# Designing a minibinder against a Nitrospirota response regulator domain

The target is a response regulatory domain-containing protein from an unclassified Nitrospirota bacterium, and the sequence used may be just one domain of it.

Target sequence: MKILIVEDDKDTLTLVHHFLQETDFKVVTCRRGDEALDMVIKEQPDLAIIDGLLPGIHGFELSKIIKEDKSLKKNPKVLIMSSVYKGLKYKSEAITKYKADDYIIKPINKSELLKKVNKLLK

The starting binder has 71 residues and meets the target with two helices.

Starting sequence: MPSFLSLSRFERIRQILKLLLEAFADFFHEIFLGENAGKYGEAEKKEFYDRLRAIKRLYQRYERLERAARQ

This is the structural model for those sequences.
């Protein structure tokens, strides 16, 4: 199982990577939204954890692009993480319109992250 | 002499930037991603998003300064 983290903030990347270290998941990282699809094609992750506000592209749009890409044999699960989009309408729209599989609000709690990641990768 | 802002000033600036970030993020979503998606041109969307990203970068900078000042 491989996880791609797409997040421009180095501190957040380091934290999320650290929380996943106790798992057997292989973790790869990307700091730009406009490079993320190429990373998905190259690395073929089982899960992409995507920040909502990335360089080059909004994270909701990136989720839809990844989920609709026809060059992939299997499109990854998508977990969006956001600090600014906290209301239920944003989670609902991310899932229904932008095809995200789940949503987590920053600051990232380790227990909540692992629960959601394990649920998505069952 | 390095630029110093007191811890309360770093917190205040970060809080203001968070409000701006939330407002701009909400407007970007409402204008370009919600029910009005596709109503405006891609140049306007890119310009707005670039400004939203600039606010986020500044917020993150003050977040780091605040954290460093607590040390």
């Amino acid at each position: 199982m491989k996880i791609l983290i797409v997040e421009d903030d180095k501190d957040t990347l380091t934290l999320v990577h650290h929380f996943l270290q106790e798992t057997d998941f292989k973790v790869v990282t990307c700091r730009r939204g406009d490079e993320a699809l190429d990373m998905v094609i190259k690395e073929q992750p089982d899960l992409a954890i995507i920040d909502g506000l990335l360089p080059g592209i909004h994270g909701f749009e990136l989720s839809k692009i990844i989920k609709e890409d026809k060059s992939l044999k299997k499109n990854p699960k998508v977990l969006i993480m956001s600090s600014v989009y906290k209301g239920l309408k944003y989670k609902s729209e991310a899932i229904t319109k932008y095809k995200a599989d789940d949503y987590i609000i920053k600051p990232i709690n380790k227990s909540e992250l692992l629960k959601k990641v394990n649920k998505l990768l069952k | 002499m390095p630029s110093f802002l007191s811890l309360s000033r770093f917190e205040r600036i970060r809080q203001i930037l968070k409000l701006l970030l939330e407002a701009f993020a909400d407007f970007f979503h409402e204008i370009f991603l919600g029910e009005n998606a596709g109503k405006y041109g891609e140049a306007e969307k890119k310009e707005f998003y670039d400004r939203l990203r600039a606010i986020k970068r500044l917020y993150q900078r003050y977040e780091r300064l605040e954290r460093a000042a607590r040390q």

The target's site includes an acidic cluster (Asp8, Asp9, Asp11, Asp51), a loop from Leu53 to His58, a loop carrying Val84 and Tyr85, and neighbouring helical residues such as Phe60, Glu61, Tyr90 and Glu93.

All structures and binding effects here come from computation, not from experiment. Each variant makes a pair of swaps in the current lead, initially the starting design, and is compared with it. Residues belong to the binder unless marked as the target's.

## Ala25 to Gln, Gln60 to Leu

Ala25, in the first helix, nestles against target Val84 and Tyr85, with a backbone hydrogen bond to the latter. Gln60, in the second, rests on target Asp9. With Gln and Leu in their places, the variant ranks far lower.

The binder shifts. Gln25 bonds to the backbone of target Val84 but loses Tyr85, and Leu60 lies against target Lys106. The longer side chain at 25 may not fit.

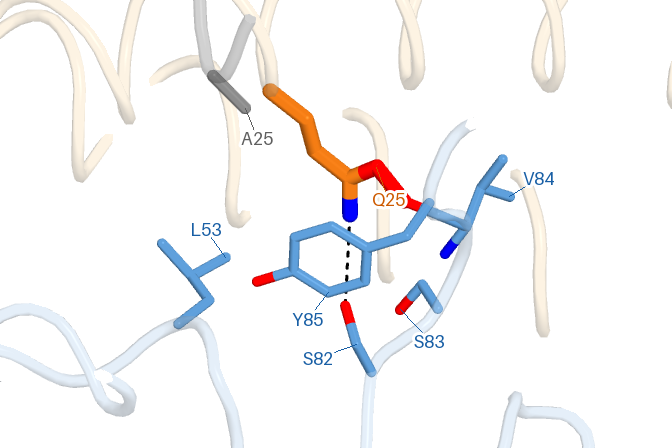
Ala25 to Gln beside target Val84 and Tyr85, with the old side chain gray, the new one orange and target residues blue. Each close-up shows one of several predicted models, with close polar atoms joined by dashes; the text counts only contacts that most of the models share.

## Leu33 to Thr, Arg53 to Ile

Leu33 ends the first helix against target His58 and Glu61. Arg53, in the second, forms a salt bridge with target Asp8 and a hydrogen bond to the backbone of target Leu53. Predicted binding is weaker with Thr and Ile.

Thr33 gains a hydrogen bond to target Tyr98 but leaves His58. Ile53 touches target Leu53 and Leu54, yet its hydrocarbon side chain cannot replace arginine's polar bonds. Either loss could be responsible.

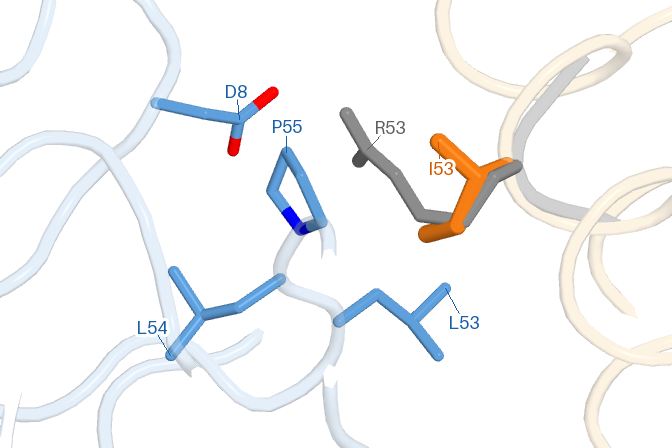
Arg53 to Ile, with target Asp8, Leu53, Leu54 and Pro55.

## Leu33 to Phe, Gln60 to Tyr

Aromatic rings replace Leu33, which lies on target His58 and Glu61, and Gln60, next to target Asp9. This variant ranks far lower.

No reliable binding arrangement emerges, so there are no new contacts to interpret. Crowding by either ring is only a guess.

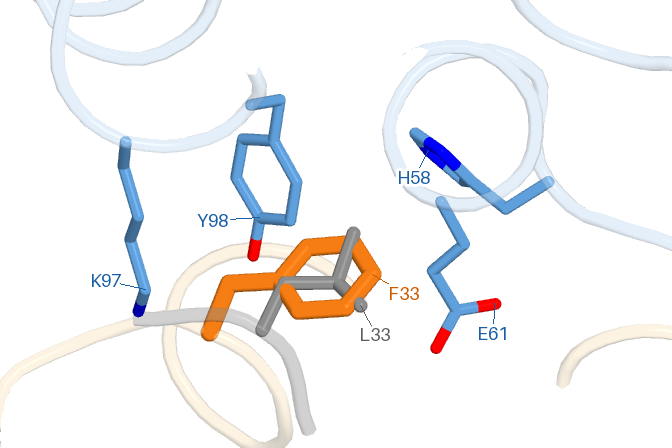
Leu33 to Phe, with target His58, Glu61, Lys97 and Tyr98.

## Ala25 to Ile, Gly34 to Gln

Ile replaces Ala25 against target Val84 and Tyr85. Gln replaces Gly34, a loop residue with a backbone hydrogen bond to target Lys97. The variant is predicted to bind much more weakly.

Ile25 reaches target Tyr90 as well, but the bond to Tyr85 disappears, and Gln34 only grazes target Lys97. The added bulk probably does not repay the lost backbone bonds.

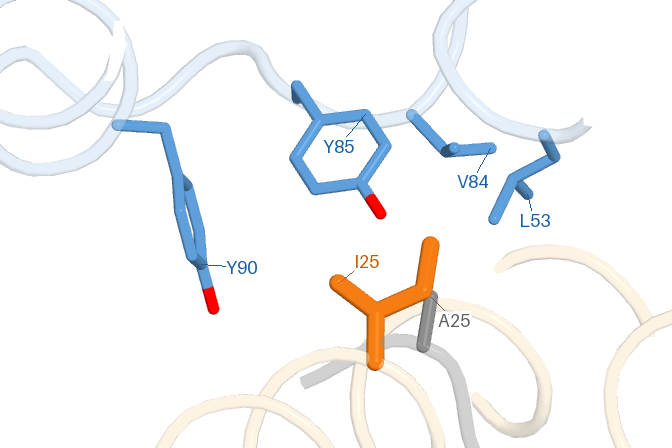
Ala25 to Ile, with target Leu53, Val84, Tyr85 and Tyr90.

## His29 to Phe, Arg53 to Tyr

His29 sits among target Phe60, Tyr85 and Tyr90 and hydrogen-bonds to Glu93. Arg53 pairs with target Asp8 and lies along the target's Leu53 to Pro55 stretch. With Phe and Tyr, predicted binding is stronger, and the variant becomes the current lead.

Phe29 fits against target Phe60, Lys89, Tyr90 and Glu93, a partly aromatic patch that plausibly suits a nonpolar ring. Tyr53 covers the loop while still hydrogen-bonding to target Asp8. Glu30 also gains a salt bridge with target Lys89. Neither swap can be credited alone.

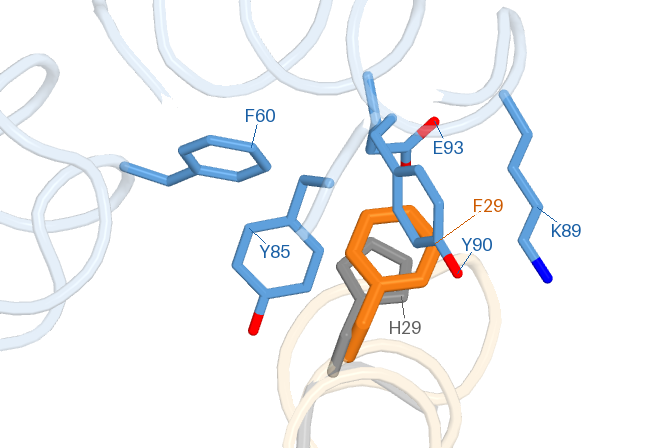
His29 to Phe, with target Phe60, Tyr85, Lys89, Tyr90 and Glu93.

## Ala25 to Ile, Phe28 to Asn

Ala25, beside target Val84 and Tyr85, again becomes Ile, while Phe28, which leans on target His58, becomes Asn. The result ranks far below the current lead.

Ile25 touches target Leu53, Val84 and Tyr90 but loses Tyr85, and Asn28 scarcely reaches target His58. Leu21 also leaves target Val84, suggesting that the first helix sits less snugly.

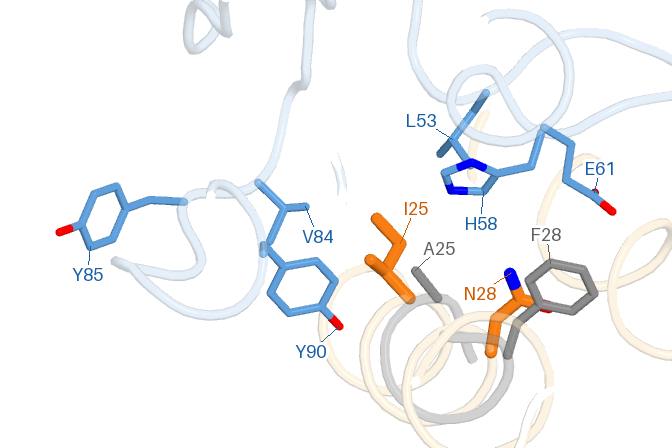
Ala25 to Ile and Phe28 to Asn, with target His58, Val84, Tyr85 and Tyr90.

## Phe28 to Val, Glu35 to Met

Val takes over from Phe28 at target His58, and Met from Glu35, a loop residue that just brushes target Glu93. Predicted binding is far weaker.

The complex cannot be modelled with confidence. Losing the ring at 28 is the likelier cause, since Glu35 makes so little contact.

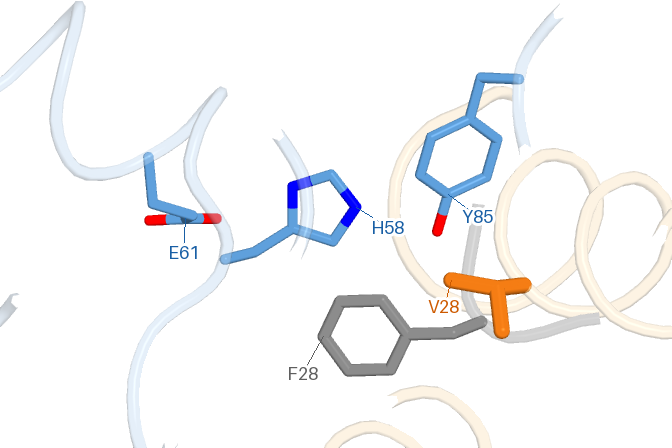
Phe28 to Val, with target His58, Glu61 and Tyr85.

## Ala25 to Thr, Phe29 to Trp

Both positions grow: Ala25, against target Val84 and Tyr85, and Phe29, against target Phe60, Lys89, Tyr90 and Glu93. The variant ranks much lower.

Thr25 keeps only target Val84, and Trp29 only target Phe60 and Tyr90. Asp26 loses its bonds to target Lys89 and Tyr90. The bigger side chains may be propping the helix away.

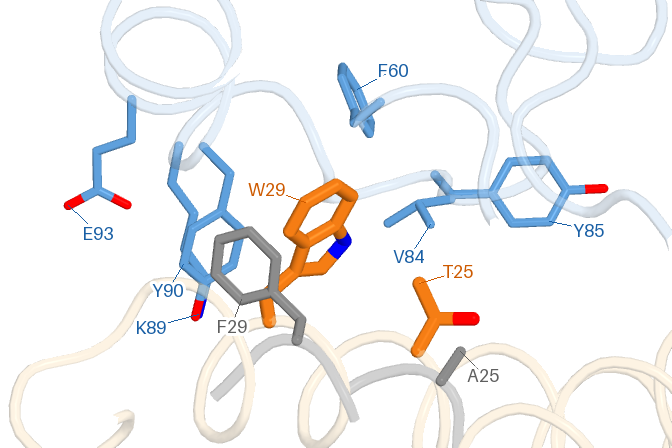
Phe29 to Trp and Ala25 to Thr, with target Phe60, Val84, Tyr85 and Tyr90.

## Leu7 to Ala, Ile31 to Lys

Neither Leu7 nor Ile31, both in the first helix, makes lasting contact with the target. With Ala and Lys, the variant is predicted to bind more tightly and takes over as the current lead.

The new residues also stay clear, and the backbone bonds from Leu33 and Gly34 to target Lys97 are lost. The contacts do not explain the gain, though trimming hydrophobic side chains outside the interface might suit the binder itself.

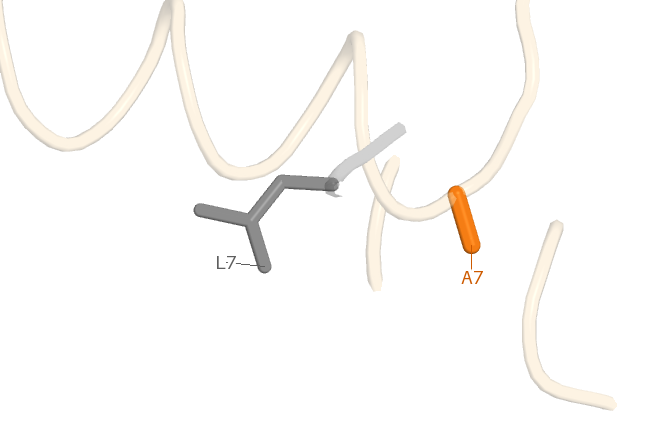
Leu7 to Ala, with the old binder overlaid on the new pose and no target residue near enough to draw.

## Glu11 to Arg, Asn36 to Gly

Glu11, in the first helix, and Asn36, in the loop, have no regular partner on the target. Swapping them for Arg and Gly leaves the ranking essentially unchanged, and the current lead stays.

Neither replacement engages the target, which probably explains why even a charge reversal is tolerated.

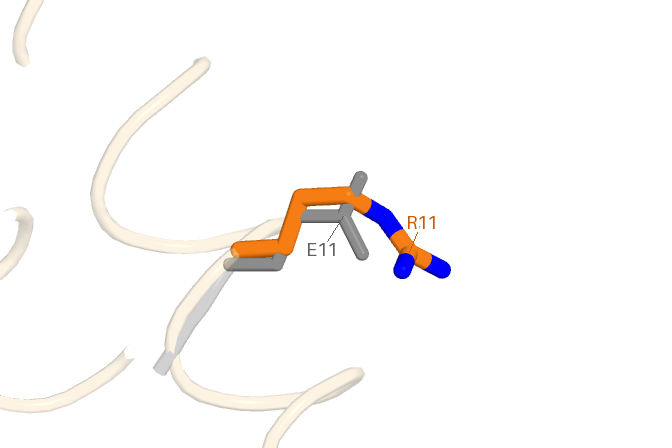
Glu11 to Arg, with no target residue near enough to draw.

## Ala25 to Trp, Tyr49 to Trp

Trp replaces both Ala25, at target Val84 and Tyr85, and Tyr49, which rests on target Ile57 and His58 and hydrogen-bonds to the backbone of target Leu54 and Ile57. The variant falls far lower in rank.

It has no dependable placement on the target. Trp is probably too large for position 25, and at 49 it lacks tyrosine's hydroxyl.

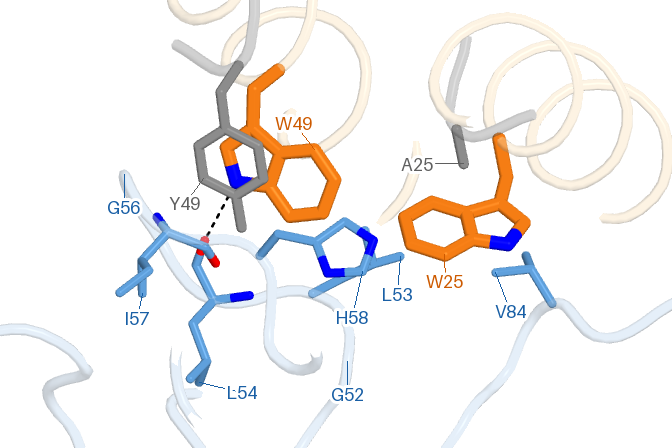
Tyr49 to Trp and Ala25 to Trp, with target Leu54, Ile57, His58 and Val84.

## Leu21 to Trp, Leu52 to Phe

Leu21 touches target Val84 and Leu52 touches target Leu53, one from each helix. Enlarging them to Trp and Phe makes predicted binding much weaker.

Both contacts survive, Trp21 also reaches target Leu53, and Gln60 loses the hydrogen bond it now makes to target Asp8. These changes hardly account for such a drop, although the rings may crowd each other.

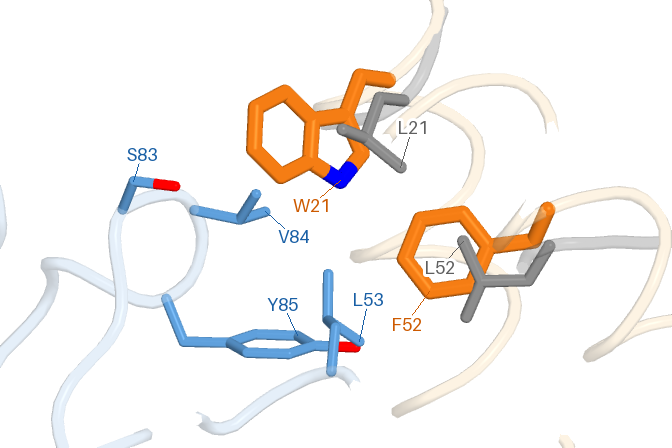
Leu21 to Trp and Leu52 to Phe, with target Leu53, Ser83, Val84 and Tyr85.

## Lys56 to Met, Arg67 to Leu

In the second helix, Lys56 forms salt bridges with target Asp8 and Asp51 and bonds to the backbone of target Leu53, while Arg67 pairs with target Asp11. With uncharged Met and Leu, the variant is predicted to bind far more weakly.

Met56 keeps only nonpolar contact with target Leu53, and Leu67 has no steady partner. The acidic cluster is left without these positive charges, the likely cause.

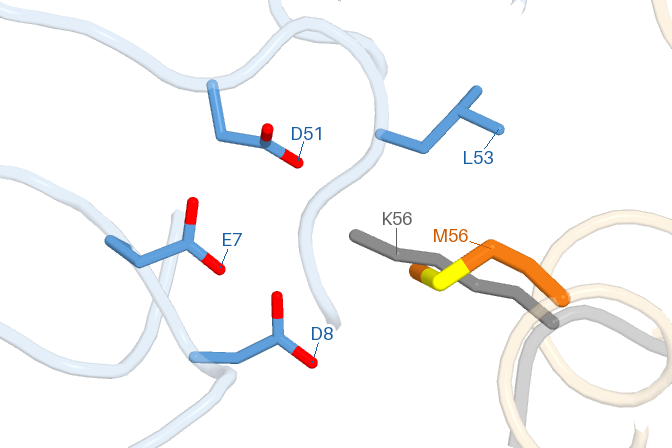
Lys56 to Met, with target Glu7, Asp8, Asp51 and Leu53.

## Ala25 to Val, Glu30 to Gln

Val replaces Ala25 at target Val84 and Tyr85, and Gln replaces Glu30, the salt-bridge partner of target Lys89. This pair ranks far lower.

Val25 touches target Leu53 and Val84 but loses Tyr85, and neutral Gln30 lets go of target Lys89. Even a modest enlargement at 25 seems disruptive, though the missing charge may contribute.

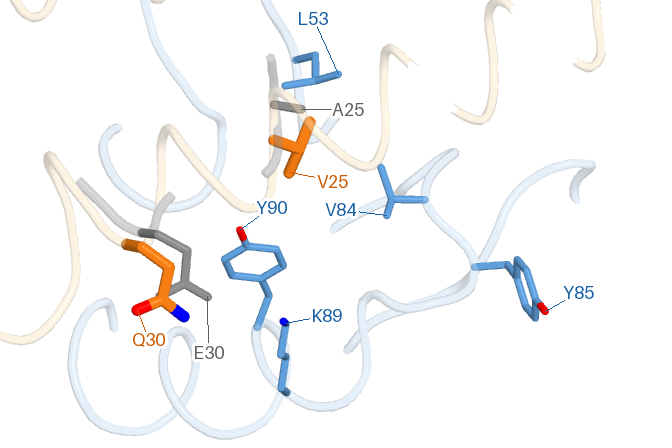
Ala25 to Val and Glu30 to Gln, with target Val84, Tyr85 and Lys89.

## Leu33 to Asp, Gly34 to Asp

In the current lead, Leu33 lies against target His58, Glu61 and Tyr98, with a backbone hydrogen bond to Tyr98. Gly34 skims target Glu93 and Lys97. When both become Asp, predicted binding is much weaker.

Asp33 forms a salt bridge with target Lys97, and Asp34 with target Lys64. These apparently cannot replace leucine's packing, and Glu22 and Ala25 also slip off target Val84.

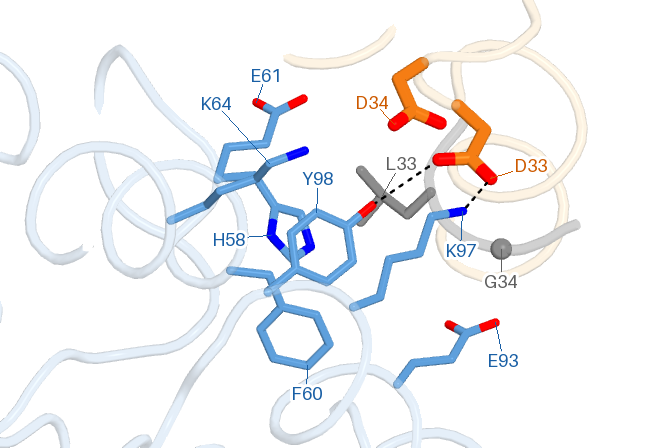
Leu33 to Asp and Gly34 to Asp, with target His58, Glu61, Lys64, Lys97 and Tyr98.

## Phe29 to Glu, Arg67 to His

Glu replaces Phe29 in the patch around target Phe60 and Tyr90, and His replaces Arg67, which pairs with target Asp11. The variant ranks much lower.

Glu29 hydrogen-bonds to target His58 and retains Tyr90 but leaves Phe60, while His67 loses the salt bridge. An acid is probably a poor match for an aromatic patch bordered by target Glu93.

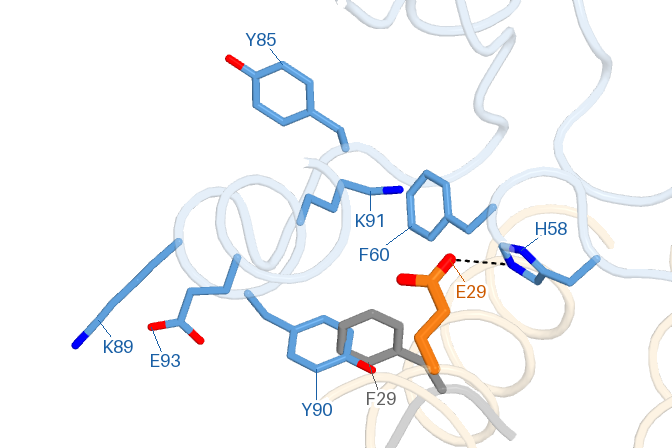
Phe29 to Glu, with target His58, Phe60, Tyr90 and Glu93.

## Lys18 to Asn, Phe28 to Val

Lys18, in glancing contact with target Ser83 and Val84, becomes Asn. Phe28, against target His58, becomes Val. The variant is predicted to bind more weakly.

Neither new residue holds on to the target, and Tyr49 trades its bonds to the target's loop backbone for one to Glu61. The ring of Phe28 may help keep this region in register.

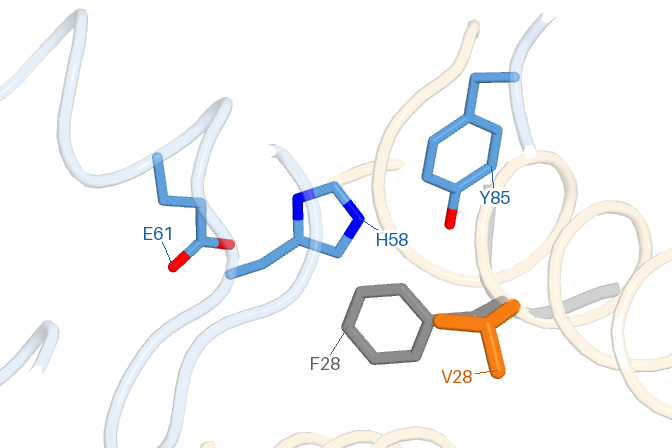
Phe28 to Val, with target His58, Glu61 and Tyr85.

## Tyr53 to Arg, Gln60 to Arg

Tyr53 and Gln60 both hydrogen-bond to target Asp8, and Tyr53 also covers the target's Leu53 to Pro55 stretch. Arg at both positions ranks lower.

Arg53 recovers its original salt bridge with target Asp8, but Arg60 loses that partner and sits near the like charge of target Lys106. Repulsion may contribute, so this does not show that Tyr alone beats Arg at 53.

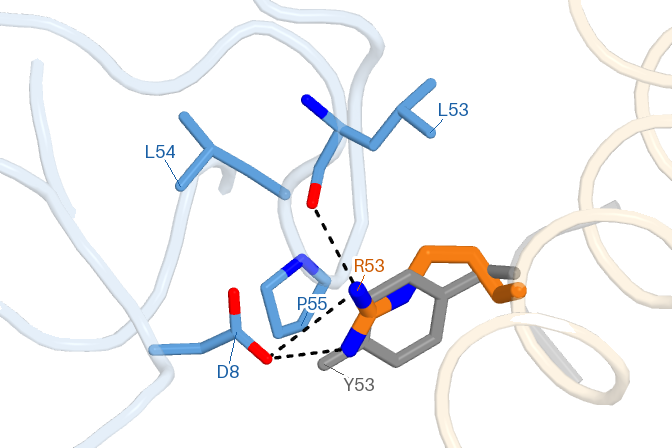
Tyr53 to Arg, with target Asp8, Leu53, Leu54 and Pro55.

## Leu21 to Phe, Leu33 to His

Phe replaces Leu21 at target Val84, and His replaces Leu33 at target His58, Glu61 and Tyr98. Predicted binding is far weaker.

The modelled position of the binder is too uncertain to reveal a cause, though rings at these positions also accompanied large drops earlier.

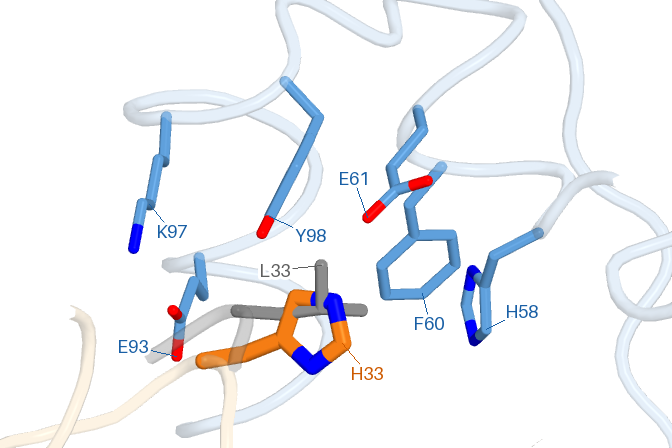
Leu33 to His, with target His58, Glu61, Lys97 and Tyr98.

## The final design

The best design carries His29 to Phe, Arg53 to Tyr, Leu7 to Ala and Ile31 to Lys. It ranks far higher than the start, and its interface is predicted with confidence.

Final sequence: MPSFLSASRFERIRQILKLLLEAFADFFFEKFLGENAGKYGEAEKKEFYDRLYAIKRLYQRYERLERAARQ

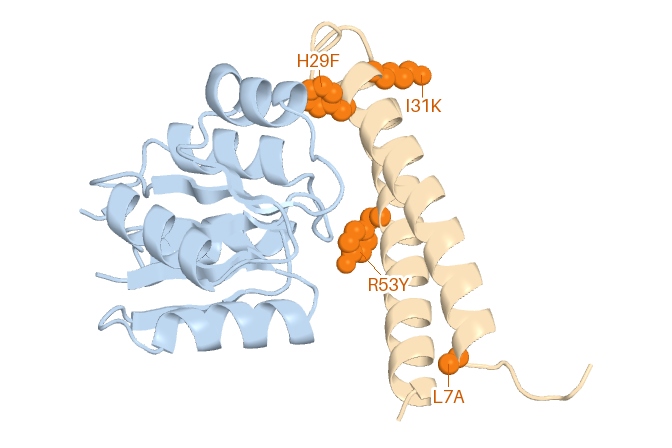
The final complex, with the target pale blue, the binder pale orange and the side chains that differ from the start as orange spheres.

## What this target wants from a binder

Because the swaps come in pairs, preferences at single positions are inferences. On the first helix, the predictions favor a small Ala25 against target Val84 and Tyr85, as every variant with a larger residue there ranks far lower. They also favor Phe28 at target His58, Phe29 at target Phe60 and Tyr90, leucines at 21 and 33, and the acidic Asp26 and Glu30 near target Lys89.

On the second helix, they favor Tyr49 and Tyr53, which combine a ring for the target's loop with a hydrogen-bonding hydroxyl, alongside Leu52. Lys56 and Arg67 supply positive charge to the target's aspartates, while neutral Gln60 bonds to target Asp8. Away from the interface, Ala7 and Lys31 are favored together, for reasons the contacts leave open.

The predictions argue against extra bulk at 21, 25, 33 or 52, a smaller residue at 28, Trp or an acid at 29, loss of charge at 56 and 67, and positive charge at 60, close to target Lys106.